# Editing an antibody against a VOC domain protein

The target, a VOC domain-containing protein from the Terrabacteria group: MALRTKTHWIGVVLDAPDARDLARFYERLLGWTIYGDEANWVTLAPSKDAGYNLAFQTEPKYQRPVWPAEDGKPQMSMHLDLEVDDLEQAVEHAVQAGAEPAEFQPQQNVRVMLDPAGHPFCLYVDDPPTADK

The starting antibody Fv: VH: EVQLVESGGGLVQPGGSLRLSCAASGFTVNSYAIHWVRQAPGKGLEWVGAIWSLVGYTNYADSVKGRFTISADTSKNTAYLQMNSLRAEDTAVYYCARVSEETGRYGWGYWGQGTLVTVSS VL: DIQMTQSPSSLSASVGDRVTITCRASQVISNYLAWYQQKPGKAPKLLIYAASTLQSGVPSRFSGSGSGTDFTLTISSLQPEDFATYYCQQSNSLPRTFGQGTKVEIK

Predicted complex (target, then binder):
Amino acid sequence: MALRTKTHWIGVVLDAPDARDLARFYERLLGWTIYGDEANWVTLAPSKDAGYNLAFQTEPKYQRPVWPAEDGKPQMSMHLDLEVDDLEQAVEHAVQAGAEPAEFQPQQNVRVMLDPAGHPFCLYVDDPPTADK
Amino acid sequence: EVQLVESGGGLVQPGGSLRLSCAASGFTVNSYAIHWVRQAPGKGLEWVGAIWSLVGYTNYADSVKGRFTISADTSKNTAYLQMNSLRAEDTAVYYCARVSEETGRYGWGYWGQGTLVTVSS
Amino acid sequence: DIQMTQSPSSLSASVGDRVTITCRASQVISNYLAWYQQKPGKAPKLLIYAASTLQSGVPSRFSGSGSGTDFTLTISSLQPEDFATYYCQQSNSLPRTFGQGTKVEIK
């Protein structure tokens, strides 16, 4: 039997030097709504009953991850993948929100971005599916 | 081996234009940001701008914004610095640079030899 | 923009001396700080990245320390080939910015 939750809710929590600052970046980036807002803990979701959210917590010992990984440096470990319709427009929007492109870009249909706390995240497009007709 | 070679420097009058090239070998220009850095005679280093060619993103120092344009041609594996409306204070050696793989975004281990641009009447 | 201030602007030292150069950022830059060495007529050479990590092929007499806003480059025993100008550079934000340089001369 798989783990049963009351609402099947799942959240992803990002550490940051300042939870509110990073949450405001993702609010600008995604257009989602802030539902919890405390000095060191902020939550962001597309709607009240989305079934998932992002959360941001202040970590006083926060260290910016290094990507690509280097021995003895804080690793990315996890990252967000965001599917978009148009990579150029999405990168422009992300930069206006406060992101920066990573120095290294290994894949044609992916753009690796850094959020203001230095977390890598990806903007990507998939190929269209084969025509259903 | 990763190499960067600048070319296209020379003497130009104020208000003139010049295009510099940064020819890359040992990697593809669309996989790494290419930075332009200049150094006026007897002065320090100044970042001019950079291109992330795969991303289609450029960024410029305020001192050159609106006058300089960075581009890349992946078929020639070359980045370009188009300099317009040149001023005497643009006189400098111009370098291109790229991050080392082991340094991530922390430092540039690859530099070209530089090309001199002189803006004089 | 993040301003980087180096101190001193120049110094004279003898072979074998311990040399210390400081760099201060106008804002917190974590450890996104590199040090370069430049000799006349040459491109800069990366010495230290991530504030304290030695680039491959750089002699162990070079070391870097600091985090946040205050950083130090140390040459533990100055050699004849170390006469050069040294620059710090931040990579926390665009535009990337350099310190004004520190010229190290032999007595």

The site is mostly loop, spanning Arg64 to Lys73 and Glu100 to Gln108, with helical Val91 and Val95 and strand residue Arg111 alongside. Antibody residues are marked HC (heavy chain) or LC (light chain) and numbered sequentially along each chain; unmarked residues are the target's.

All structures and outcomes here are model predictions, so experiments might disagree. Each variant is compared with the parent sequence, the best design so far.

## 1. HC Tyr32Glu/Leu54Arg and LC Tyr32Phe/Asn92Arg

This variant is a large predicted loss, with no reliable pose. In the parent sequence, HC Tyr32 rests on Phe104, HC Leu54 bonds through its backbone to Arg111, and both LC residues contact Arg64. Each new arginine may face a positive charge, which could contribute.

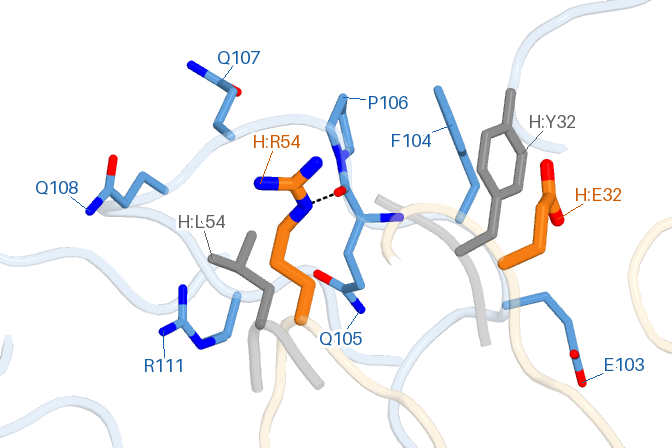
HC Leu54Arg/Tyr32Glu near Phe104, Gln105 and Arg111, with old side chains gray, new ones orange and target residues blue. Here and below, any dashes link polar atoms that lie close in one sampled model; the description keeps to bonds found in a majority of the models.

## 2. HC Arg105Trp and LC Tyr32Val

Predicted binding improves, and this becomes the parent sequence. HC Arg105 made a salt bridge with Glu100 but sat near the like-charged Arg64. Tryptophan gives up that bridge and lies along Arg64, Pro65, Val66 and Trp67, while LC Val32 keeps its Arg64 contact. Broader packing and less repulsion plausibly help, though neither edit is tested alone.

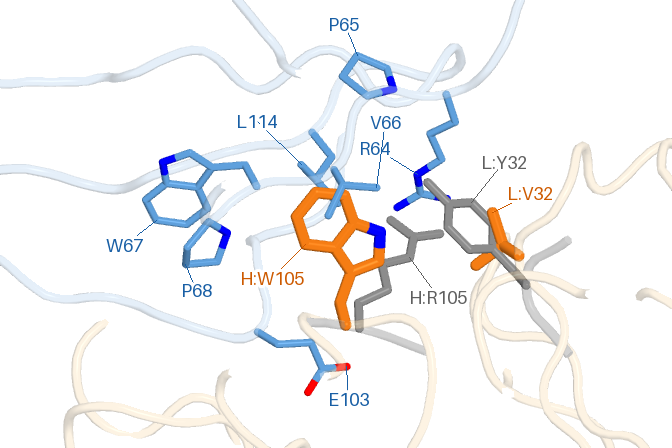
HC Arg105Trp and LC Tyr32Val beside the Arg64 to Pro68 loop.

## 3. HC Tyr32Phe/Tyr57Phe

The model finds this variant less likely to bind. Both edits remove a hydroxyl, yet HC Phe32 still meets Phe104, and HC Phe57 still covers Val95 and Pro101. These contacts leave the loss unexplained.

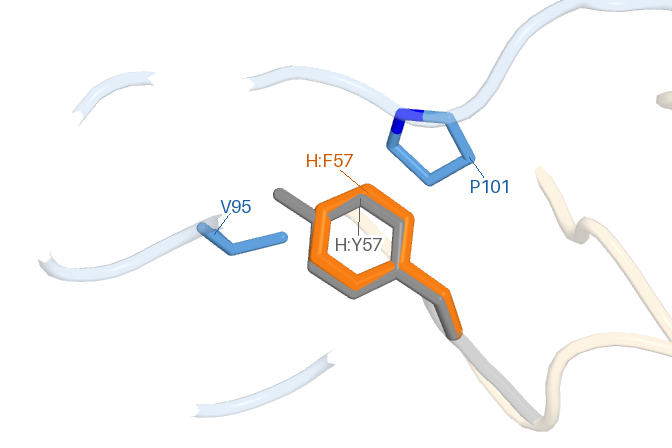
HC Tyr57Phe with Val95 and Pro101.

## 4. HC Ala33Tyr and LC Val32Tyr

Predicted binding falls sharply, and the pose becomes uncertain. The LC edit restores the starting residue beside Arg64. HC Ala33 sits against Glu103, hydrogen-bonded backbone to backbone, so there may be no room for a ring.

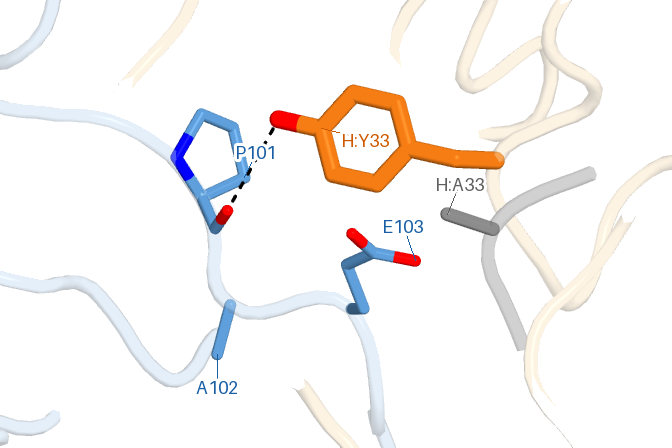
HC Ala33Tyr near Pro101, Ala102 and Glu103.

## 5. HC Val55Trp and LC Leu94Ala

The result is a predicted loss. HC Trp55 touches the same residues as valine did (Val91, Pro101, Gln105 and Arg111), while LC Ala94 scarcely reaches Glu100, which leucine packed against. Hydrogen bonds from HC Trp52 to the Pro101 backbone and HC Tyr106 to the Pro65 backbone disappear, suggesting a disturbed fit.

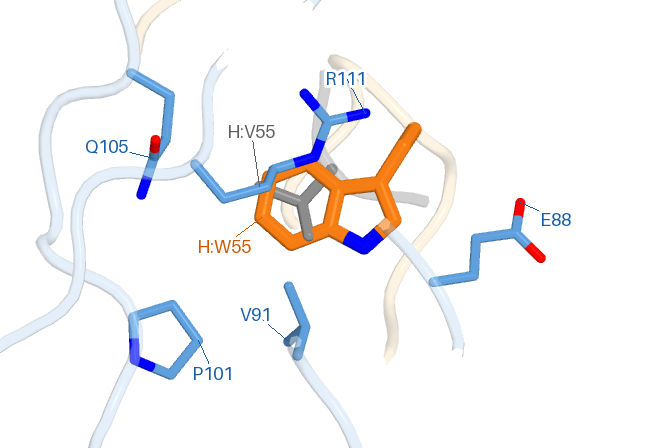
HC Val55Trp among Val91, Pro101, Gln105 and Arg111, with the old binder laid onto the new pose.

## 6. HC Tyr57Phe and LC Ser30Tyr

Predicted binding is reduced. HC Phe57 keeps its Val95 and Pro101 contacts, and LC Tyr30 reaches Pro17 and Arg64, where serine only grazed Arg64. However, HC Tyr106 loses its bond to Pro65. Both variants with HC Phe57 have fared worse, hinting that the hydroxyl matters.

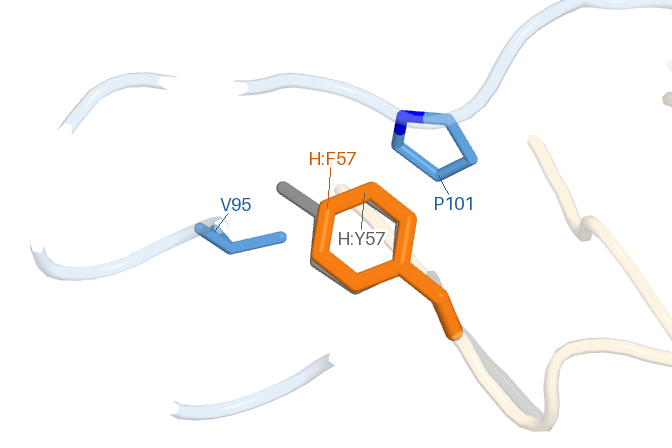
HC Tyr57Phe beside Val95 and Pro101.

## 7. HC Tyr32Arg and LC Asn31Phe

By the model, this pair is much less likely to bind. HC Arg32 still contacts Phe104. LC Asn31 only brushed Arg64, whereas phenylalanine meets Val66, Lys73 and Pro74, and nearby LC residues gain hydrogen bonds. Added contacts do not account for a loss; giving up the aromatic partner of Phe104 might.

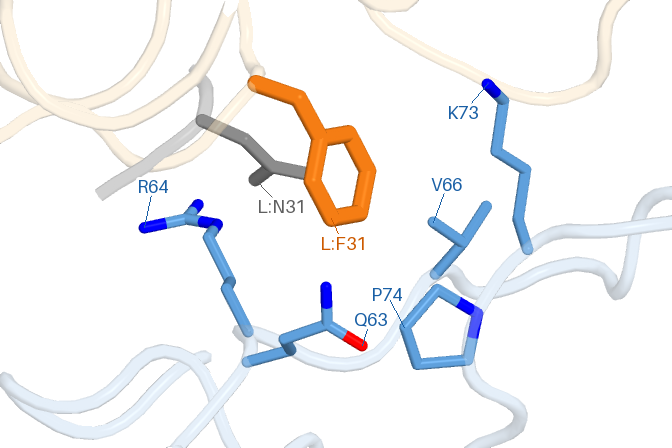
LC Asn31Phe near Val66, Lys73 and Pro74.

## 8. HC Tyr57Ser/Trp105Asp and LC Thr53Arg/Arg96Tyr

These edits bring a large predicted loss and no dependable pose. They remove the ring over Val95 and Pro101, the tryptophan along Arg64 to Trp67, the threonine bonded to Lys73, and the arginine bridging Glu100 and Glu103. Any of these could matter.

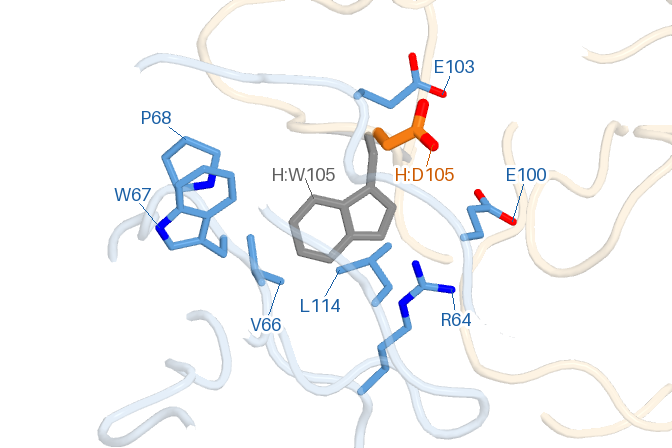
HC Trp105Asp near Arg64, Trp67 and Glu103, with the variant laid onto the earlier design's pose.

## 9. LC Ser30Tyr/Thr53Arg

Binding is predicted to weaken. LC Tyr30 again reaches Pro17 and Arg64. LC Arg53 gains a salt bridge with Glu70 and a bond to the Asp71 backbone, but replaces threonine's hydrogen bond to Lys73 with a nearby positive charge. On this mixed-charge loop, repulsion may offset attraction.

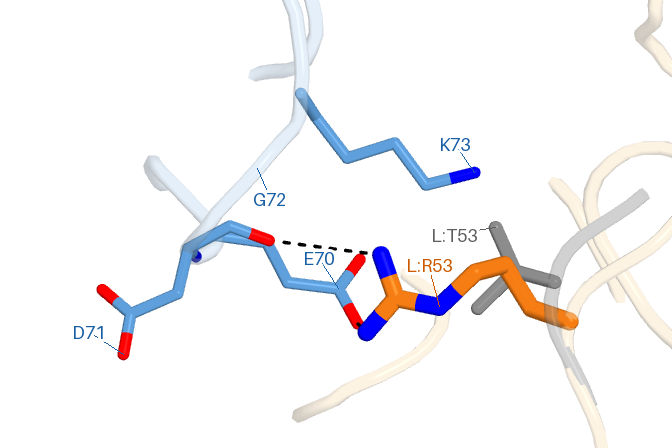
LC Thr53Arg with Glu70, Asp71 and Lys73.

## 10. HC Trp108His and LC Arg96His

Predicted binding drops steeply, and the model cannot place the antibody confidently. HC Trp108 hardly touched Glu103, whereas LC Arg96 paired with both Glu100 and Glu103. Shorter and mostly neutral, histidine is probably a poor substitute, although the tryptophan could also support the antibody's own structure.

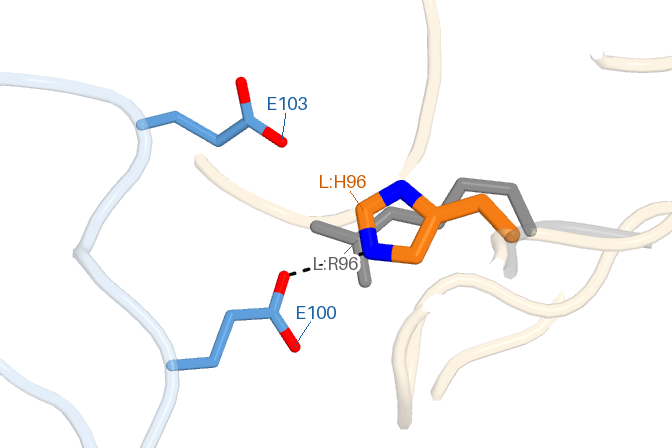
LC Arg96His beside Glu100 and Glu103.

## 11. HC Tyr57His and LC Ser91Ala

This variant is far less likely to bind, by the model, and its pose is unresolved. LC Ser91 had only marginal contact with Arg64. Suspicion falls more on HC His57, a smaller, more polar ring for the nonpolar Val95 and Pro101.

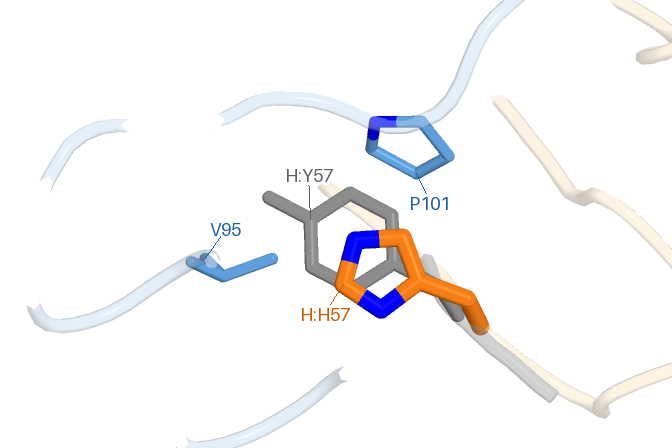
HC Tyr57His near Val95 and Pro101, with the variant laid onto the earlier design's pose.

## 12. HC Tyr57Val/Val99Pro and LC Asn31Tyr/Asn92Met

The predicted loss is large. HC Val57 keeps Pro101 but loses Val95, and HC Pro99 largely gives up valine's packing on Glu103. Where the asparagines made only glancing contacts, LC Tyr31 meets Gln63 and Pro74, and LC Met92 meets Arg64. These peripheral additions apparently cannot compensate for thinner HC packing.

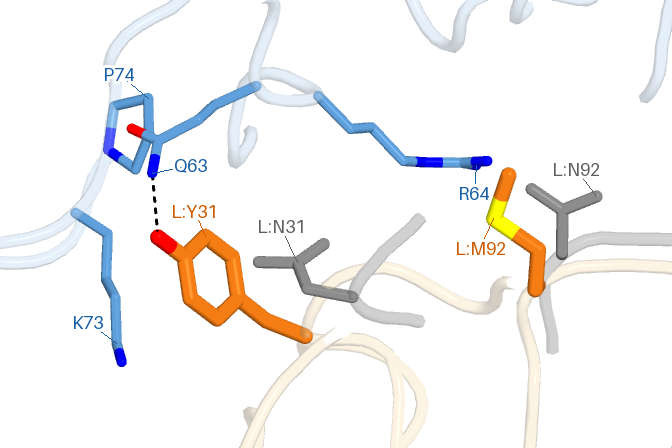
LC Asn31Tyr/Asn92Met near Gln63, Arg64 and Pro74.

## 13. LC Asn31Gly/Ser91Lys

Predicted binding is essentially unchanged, so the parent sequence stays. Both old residues merely skimmed Arg64. LC Gly31 makes no lasting contact, while LC Lys91 forms a salt bridge with Glu103. HC Trp105 shifts from Glu103 toward Pro68 and Phe104. The bridge may add little because LC Arg96 already pairs with that glutamate.

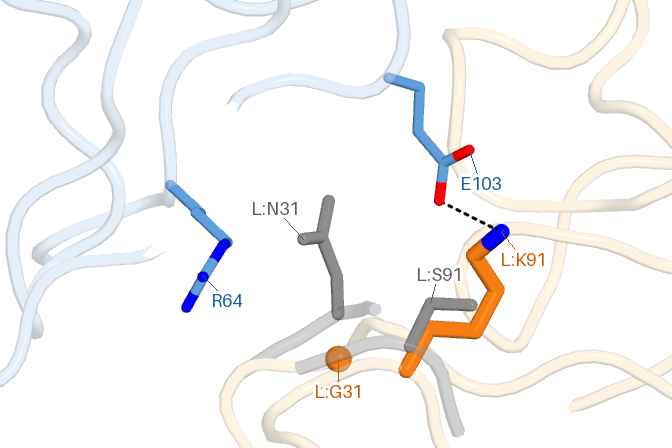
LC Ser91Lys/Asn31Gly with Arg64 and Glu103.

## 14. HC Ser31Tyr/Tyr106His and LC Tyr49His/Ser91Ala

Together these give a large predicted gain and a new parent sequence. HC Tyr31 keeps serine's backbone bond to Gln105 and adds packing against Phe104 and Pro106, good partners for an aromatic ring. HC His106 abandons tyrosine's contacts with Arg64, Pro65 and Val66, while HC Trp105 gains packing and a hydrogen bond at Pro68.

At LC 49, a framework position, the hydrogen bond switches from Glu70 to Lys73. LC Ala91 remains marginal, and its presence here points further toward HC His57 as the trouble in variant 11. The HC Tyr31 packing is an appealing explanation, but no edit is isolated.

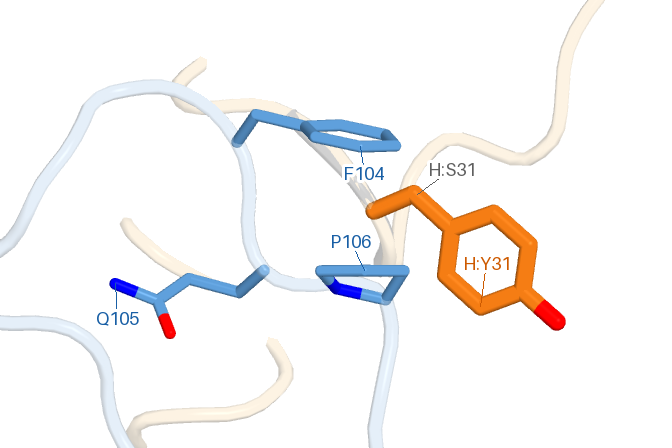
HC Ser31Tyr beside Phe104, Gln105 and Pro106.

## 15. HC Leu54Gln and LC His49Ile

Predicted binding is greatly reduced. HC Gln54 trades leucine's packing on Gln105 for contact with Gln108 and bonds to the Gln105 and Gln107 backbones. LC Ile49 cannot keep histidine's Lys73 bond, though LC Thr53 regains one. HC Trp52 loses its Pro101 bond and HC Trp105 its Trp67 contact, so the new polar contacts may come at the expense of overall fit.

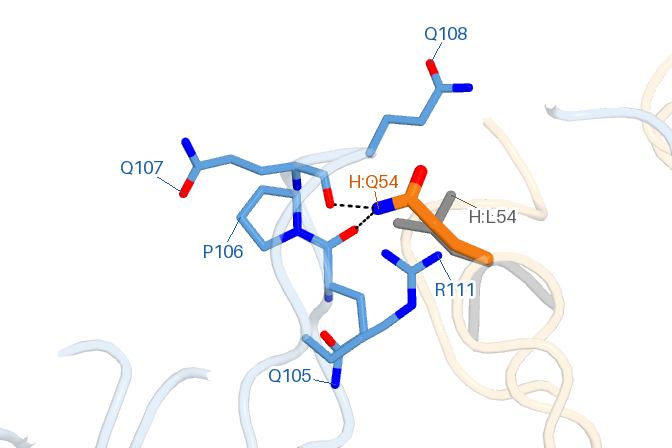
HC Leu54Gln near Gln105, Gln107, Gln108 and Arg111.

## What this target wants

The best design is variant 14, with a confidently modelled interface and much better predicted binding than the start. It carries HC Ser31Tyr/Arg105Trp/Tyr106His and LC Tyr32Val/Tyr49His/Ser91Ala.

Its sequence: VH: EVQLVESGGGLVQPGGSLRLSCAASGFTVNYYAIHWVRQAPGKGLEWVGAIWSLVGYTNYADSVKGRFTISADTSKNTAYLQMNSLRAEDTAVYYCARVSEETGWHGWGYWGQGTLVTVSS VL: DIQMTQSPSSLSASVGDRVTITCRASQVISNVLAWYQQKPGKAPKLLIHAASTLQSGVPSRFSGSGSGTDFTLTISSLQPEDFATYYCQQANSLPRTFGQGTKVEIK

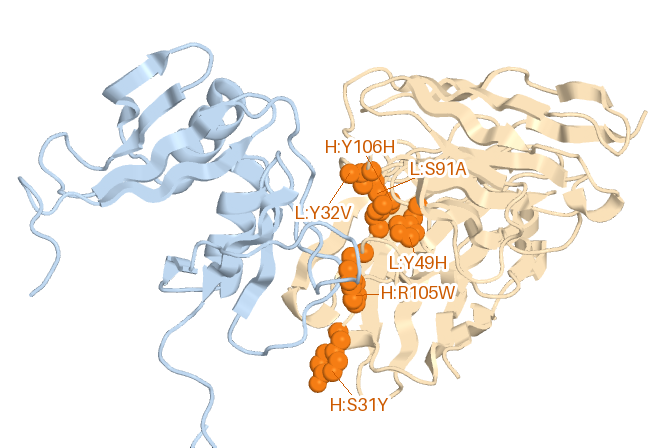
The final complex, with the target pale blue, the binder pale orange and side chains that differ from the start as orange spheres.

Since edits always came in groups, advice on single positions is inferred. The predictions favor aromatic coverage: HC Tyr31 and HC Tyr32 at Phe104, HC Trp52 and HC Tyr57 around Pro101, and HC Trp105 against Trp67, Pro68 and Phe104. They also favor a small residue at HC 33 and aliphatic side chains at HC 54, 55 and 99.

Among polar contacts, they favor keeping LC Arg96 between Glu100 and Glu103, HC His35 bonded to Glu103, a hydrogen-bond partner for Lys73 such as LC His49, and the backbone bonds to Glu70, Glu103, Gln105 and Arg111.

They disfavor replacing HC Tyr32 or HC Tyr57, enlarging HC 33 or 55, and placing arginine beside Arg64 or Lys73. Rings at LC 30 or 31 add contacts, yet every variant carrying one is a predicted loss.